Q: The target is a sigma-70 family RNA polymerase sigma factor from Actinomycetes: MNRQPADFGTFYLQSRDGCLRAVYGTVGNLSLAEELVAEGFARAFASWRKVSVHPAPGAWVVRTALNLHISWWRRRRHETAWDQRFDRLDQAPAEPPLDAHVLAAVKALPLRQREVIALRVFMDLDTQDTAQALGIAPGTVKAHLSRAMATLRNELAARLIEEESR

The starting binder is a nanobody, numbered sequentially along its chain: QVQLVESGGGLVQPGGSLRLSCAASGFFFEMYSIYWVRQAPGKGPEWLSHMFVLVGSTKYTDSVKGRFTISRDNAKNTLYLQMNSLKPDDTAVYYCVARMPAFGERDYWGQGTQVTVSS

Predicted complex (target, then binder):
């Protein structure tokens, strides 16, 4: 039985990290993901009566953020393109080789596969809720997930085997 | 909600074997690294081994290499630690811990299972 949070504050605290993971895994830029997620939650707050009874309120926020990304991408075509400097805004201490490989492999996935990974894997939504959030058939969600996982497995296995051989 | 449940601990004589289980739920098991960590009385945690579940790659600390083996059953969302040639020094509470590579902000801990190696 799914329990919905009683208020927005509780929802925000419980959902922010998952939403951020999902959006970041899709757009590949942490600063942009933070901005998109913040706007997604702001819109969820403004429509809380509707969002609070949604079957997957976190997915609503992620979908809203990704829709904003498309809109913001169109505006940014004249200002900035996808910026490699932003991909390195988290120049914290060196990532372990596994972390670097996983991030790169997810960022290389086709957009729809990244979106399905975001909801199914990072948000742990089921197939039906993912399909509803993305506006696609459940069978299409399954196909995207299957292809994405196969790609990730093959790419990461090859890189990790090379690391172990050295 | 994230849950990790360890089981399979118990009392065993030196030289004996145990198999620990870590049953996971509430997250997408294959995209995680699952660690085995133990804490003996009066000592800090010791990070023994882990597997990145998607590809099955593993690492072991020197103190358990050759004696302990990680395996998985993806259908059951379960990681195993086969412990052979157990020594009194292996006595500890054993925890499984999950972290998503690249995207994990914190570790998720199980409740632990007691392993006691005593003659």
């Amino acid at each position: 039985m799914n329990r919905q949070p009683a208020d927005f504050g509780t929802f925000y605290l419980q959902s922010r990290d998952g939403c951020l993971r999902a959006v970041y895994g899709t757009v590949g830029n942490l600063s942009l993901a933070e901005e998109l997620v913040a706007e997604g939650f702001a819109r969820a707050f403004a429509s809380w009566r509707k969002v609070s009874v949604h079957p997957a309120p976190g997915a609503w926020v992620v979908r809203t953020a990704l829709n904003l990304h498309i809109s913001w991408w169109r505006r940014r075509r004249h200002e900035t393109a996808w910026d490699q400097r932003f991909d390195r805004l988290d120049q914290a201490p060196a990532e372990p080789p596994l972390d670097a490989h996983v991030l790169a492999a997810v960022k290389a996935l086709p957009l729809r596969q990244r979106e399905v990974i975001a909801l199914r894997v990072f948000m742990d939504l089921d197939t039906q809720d993912t399909a509803q959030a993305l506006g696609i058939a459940p069978g299409t969600v399954k196909a995207h997930l299957s292809r994405a996982m196969a790609t990730l497995r093959n790419e990461l296995a090859a890189r990790l085997i090379e690391e172990e051989s050295r | 909600q994230v849950q990790l449940v360890e089981s399979g601990g118990g009392l065993v004589q030196p030289g004996g074997s145990l198999r620990l289980s870590c049953a996971a739920s509430g997250f997408f098991f294959e995209m995680y690294s699952i660690y085995w960590v133990r804490q003996a009385p009066g000592k800090g945690p010791e990070w023994l081994s882990h597997m990145f579940v998607l590809v099955g790659s593993t690492k072991y600390t020197d103190s358990v290499k050759g004696r302990f083996t990680i395996s998985r059953d993806n259908a059951k969302n379960t990681l195993y630690l086969q412990m052979n040639s157990l020594k009194p020094d292996d006595t500890a509470v054993y925890y499984c811990v999950a972290r998503m590579p690249a995207f994990g902000e914190r570790d998720y801990w199980g409740q632990g299972t007691q392993v006691t190696v005593s003659s």

All structures here are computer predictions, and the outcomes come from scoring their interfaces rather than from measurement.

What does F28L/S57Y do in the first trial?

A: It scores far below the start. In the binder's CDR1, F28 rests on target V121 and M149, whereas leucine meets only L145. In CDR2, tyrosine reaches target P96 and L160, where serine made little contact. The binder shifts, and its F52 leaves target V102 and L156, so lost hydrophobic packing may outweigh the new hydrogen bonds elsewhere.

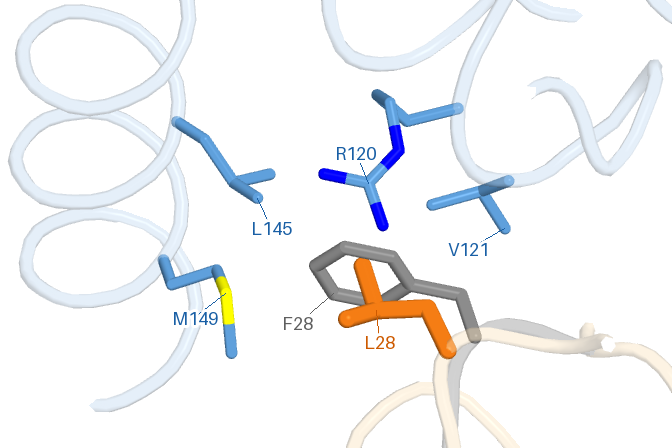
F28L beside target V121, L145 and M149, with the old side chain gray, the new one orange and target residues blue. Here and below, any dashes link polar atoms that lie close in one sampled model; the discussion ignores those that don't recur across predictions.

Q: What about F28Y/A102R/F103W?

A: This is predicted to be very harmful. In the start's CDR3, A102 hydrogen-bonds through its backbone to target D99, while F103 sits among target R21, Y24, V102, L103 and F122. Larger side chains may crowd that site, but the variant has no reliable placement to confirm it.

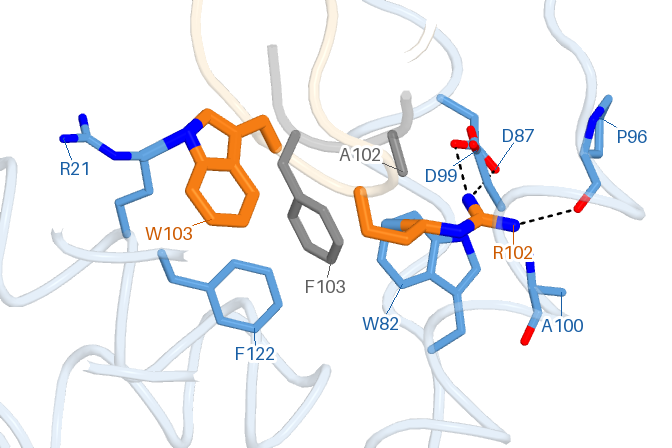
F103W and A102R near target R21, D99 and F122.

Q: And P101A/A102G/E105F, all in CDR3?

A: It scores above the start and becomes the current lead. Binder E105 sat close to target D17, a like charge. Phenylalanine removes that pairing and lies against target L20, R21, Y24 and L30, a largely hydrophobic helical surface. The smaller A101 keeps target L98, and G102 keeps the backbone bond to target D99. E105F is the plausible source of the gain, though it isn't isolated.

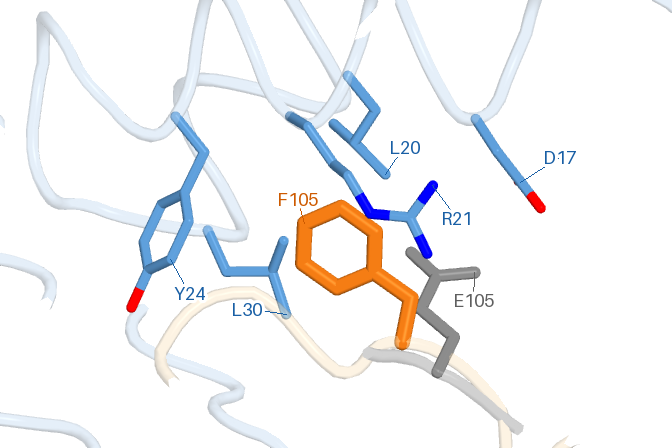
E105F with target D17, L20, R21, Y24 and L30.

Q: How does Y35E/A101I fare on that lead?

A: It falls far below, with no dependable binding position. Binder Y35 only grazed target E95, and glutamate could bring a repelling charge there. Branched isoleucine may also fit poorly where the binder's alanine met target L98.

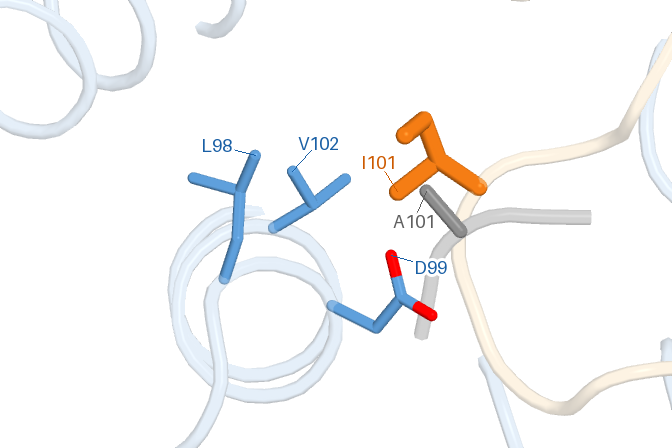
A101I near target L98, D99 and V102.

Q: What happens with F52S/L54M/F103Y?

A: The prediction is strongly harmful, and the complex is too uncertain to read. In the lead, binder F52 covers target L98, V102, L156 and L160, and binder L54 meets target L152 and R153. Serine would give up much of that hydrophobic cover, while tyrosine adds a hydroxyl to F103's mostly nonpolar surroundings.

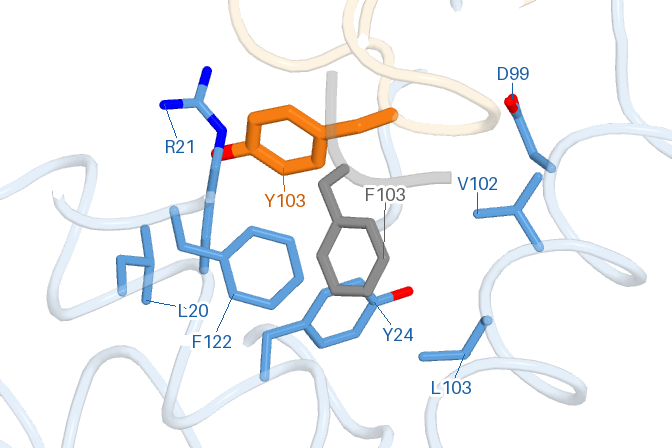
F103Y, laid onto the earlier design's pose, among target R21, Y24, L103 and F122.

Q: What about M100L/A101P/G102F?

A: It scores far below the current lead. Leucine keeps target F122 but loses methionine's contact with R21, and proline meets target V102 instead of L98. The new phenylalanine trades glycine's bond to target D99 for G25, V102, L103 and F122, all of which binder F103 had covered. The binder shifts, suggesting that the two rings compete for one site.

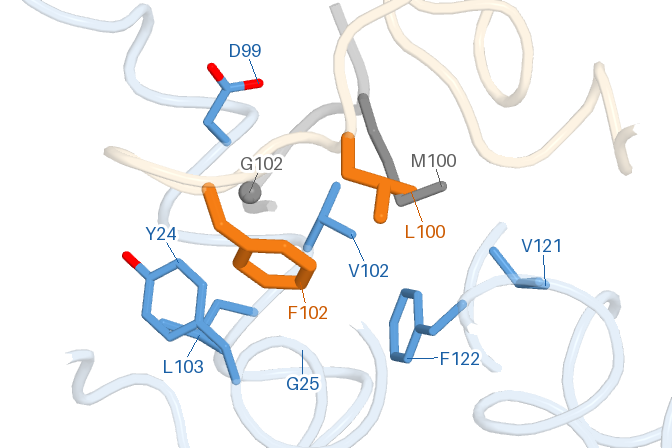
G102F and M100L near target G25, V102, L103 and F122.

Q: And A101S/F105L?

A: The pair is predicted to do considerable harm. Serine still touches target L98, though a polar group suits that neighbour less. Leucine keeps target L20 and R21 and picks up F86, but loses Y24 and L30, perhaps for lack of the ring's breadth.

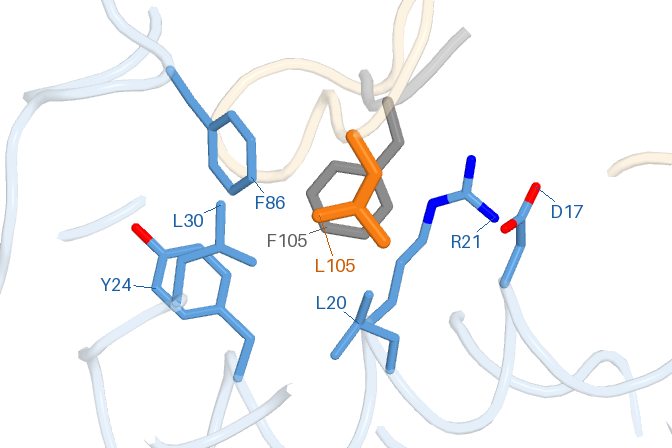
F105L with target L20, R21, Y24, L30 and F86.

Q: What if the changes are F52Y/F105L?

A: This also scores far below the lead. Leucine again misses target Y24 and L30. Tyrosine hydrogen-bonds to target D99 and touches P96 and L98, but gives up V102, L156 and L160. Both positions lose hydrophobic contacts, so either could be responsible.

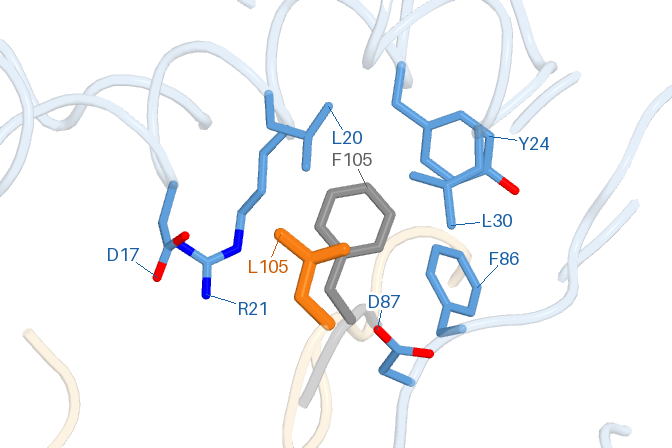
F105L near target L20, R21, Y24 and L30.

Q: How about V55I/G104P/F105W?

A: The score lands far below the lead's. Isoleucine adds target R153 to valine's L156, A157 and L160. Proline reaches target Y24 and F86 where glycine had no stable partner, and tryptophan keeps all of phenylalanine's partners. Binder F103 loses some contacts, but the interface offers no clear explanation for so large a drop.

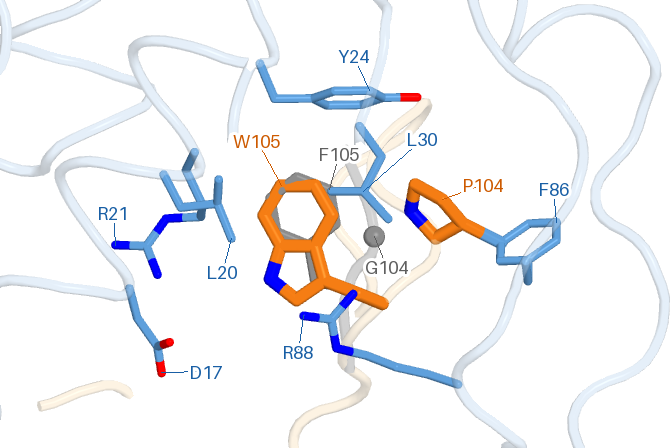
F105W and G104P near target L20, Y24, L30 and F86.

Q: What does Y32F/Y35E/F105Y do?

A: It is predicted to be harmful, though less severely. Binder Y32 and Y35 only brushed target R21 and E95, respectively, and their replacements find no lasting partner. Y105 keeps target L20, Y24 and L30 but loses R21. Binder H50 also lets go of target E95, possibly because of the added negative charge.

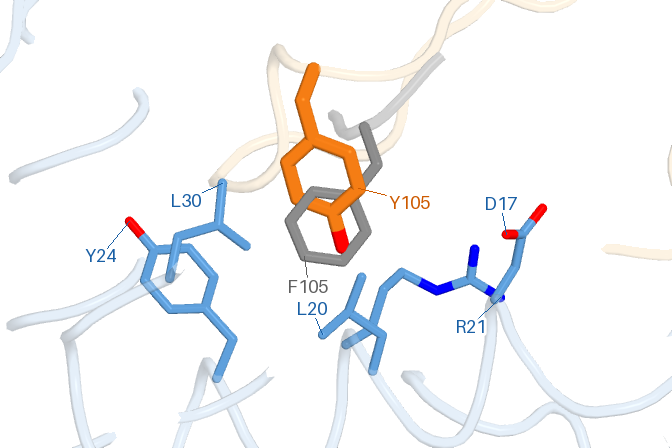
F105Y with target L20, R21, Y24 and L30.

Q: And F103L/G104P?

A: It scores far below the current lead. Proline touches target Y24. Leucine retains target R21, Y24 and F122, but loses G25, V102, L103, V106 and the backbone bond to R21. It may be too small to span the helices as phenylalanine does.

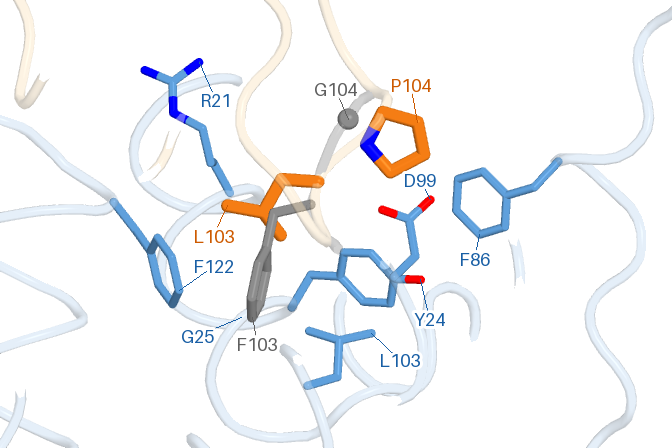
F103L and G104P near target R21, Y24, L103 and F122.

Q: What comes of F28L/S57E?

A: The predicted harm is large, and no trustworthy arrangement emerges. The binder gives up the ring that covered target V121 and M149, and gains a charge where serine grazed hydrophobic target L160. Both trials containing F28L do badly, but both also change binder position 57.

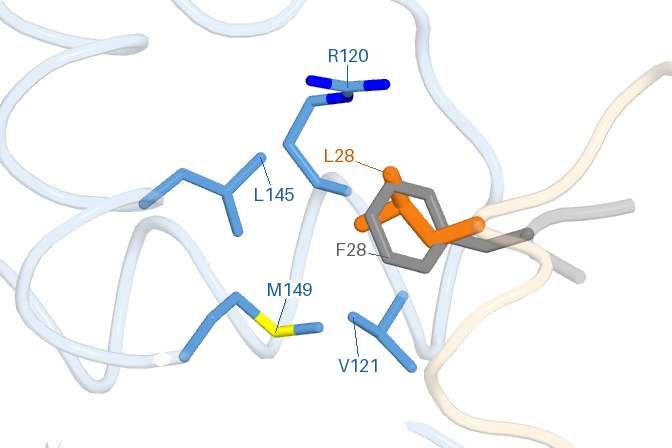
F28L near target V121, L145 and M149.

Q: What about S57F/R99S?

A: It scores far below the lead, again without a credible placement. Binder R99 lay against target A92, a loop residue that short serine may not reach. Phenylalanine could suit target L160 chemically, but there may be no room for it.

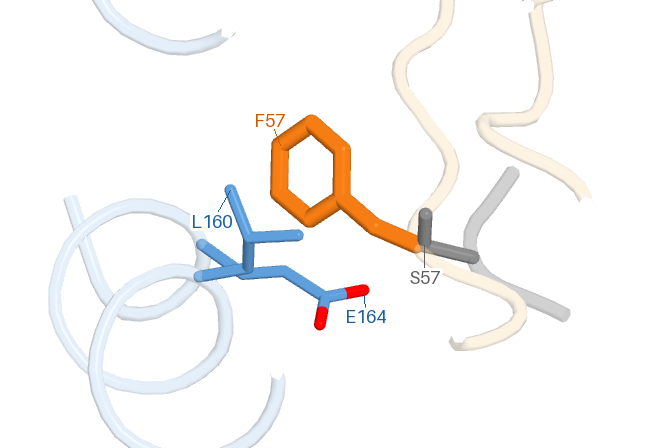
S57F near target L160 and E164.

Q: And G104P/R106L?

A: This is predicted to be helpful, and it becomes the current lead. Proline rests on target Y24 and may stiffen CDR3. Leucine replaces arginine's salt bridge to target D17 with simple packing, while binder Y108 gains a hydrogen bond to target R21. Removing a positive charge near that arginine might help too. Binder F103 loses target G25, V102 and its backbone bond to R21, so the contacts explain the gain only partly. G104P also appears in two poorly scoring variants and is no guarantee by itself.

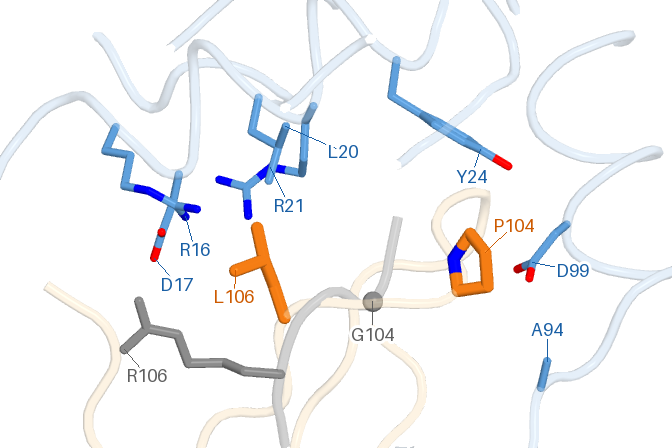
R106L and G104P near target D17, R21 and Y24.

Q: How does M100Y/F105Y compare with that lead?

A: It scores below it. Y100 hydrogen-bonds to the backbone of target G25 and keeps F122, but loses methionine's contacts with R21 and V121. Y105 holds only target L20 and Y24. The binder shifts, and its W47 and H50 leave the target loop at A92, P93 and E95, suggesting that the bulkier residues unseat it.

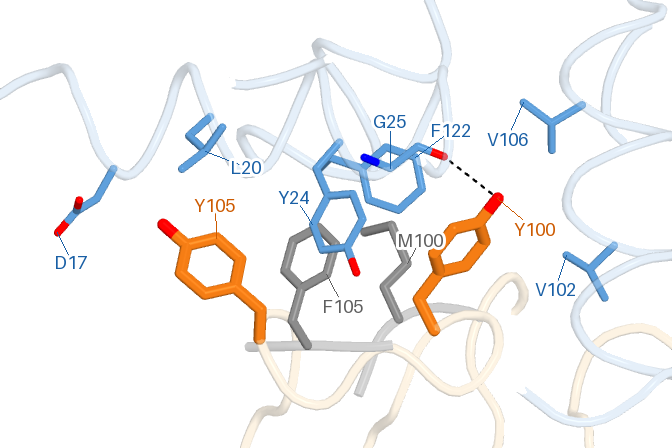
F105Y and M100Y near target L20, Y24, G25 and F122.

Q: Which design is best overall?

A: The one carrying P101A/A102G/G104P/E105F/R106L, which scores far above the start and has a confidently predicted interface: QVQLVESGGGLVQPGGSLRLSCAASGFFFEMYSIYWVRQAPGKGPEWLSHMFVLVGSTKYTDSVKGRFTISRDNAKNTLYLQMNSLKPDDTAVYYCVARMAGFPFLDYWGQGTQVTVSS

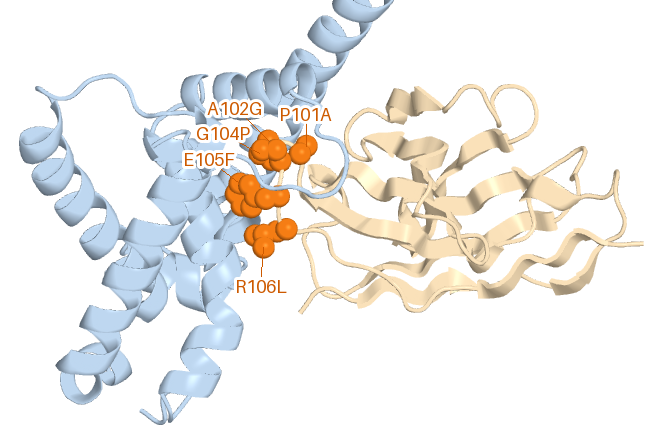
The final complex, with the target pale blue, the binder pale orange and side chains that differ from the start as orange spheres.

Q: What does this target want from a binder?

A: The predictions favor hydrophobic side chains fitted closely to its helices, though every trial combines changes, so single-position preferences are inferences. In CDR3, they favor F103 between target R21, Y24, L103 and F122, and F105 on target L20, R21, Y24 and L30. Flexible M100 suits target R21, V121 and F122. Small residues at binder positions 101 and 102 go with a backbone bond to target D99, and P104 with L106 works as a pair.

In the other loops, the best design keeps F28 and M31 on the patch around target V121, and F52, L54 and V55 across target L98, V102, L152, L156 and L160. Polar contacts complete the interface: binder E30 with target R153, K59 with target E95, R99 with the backbone of target A92 and P93, and Y108 with target D17 and R21.

The predictions argue against acidic residues near target D17 or E95, extra bulk at binder positions 100 to 102, and replacing the binder's interface phenylalanines, even with other aromatics. A new hydrogen bond does not appear to repay lost hydrophobic packing.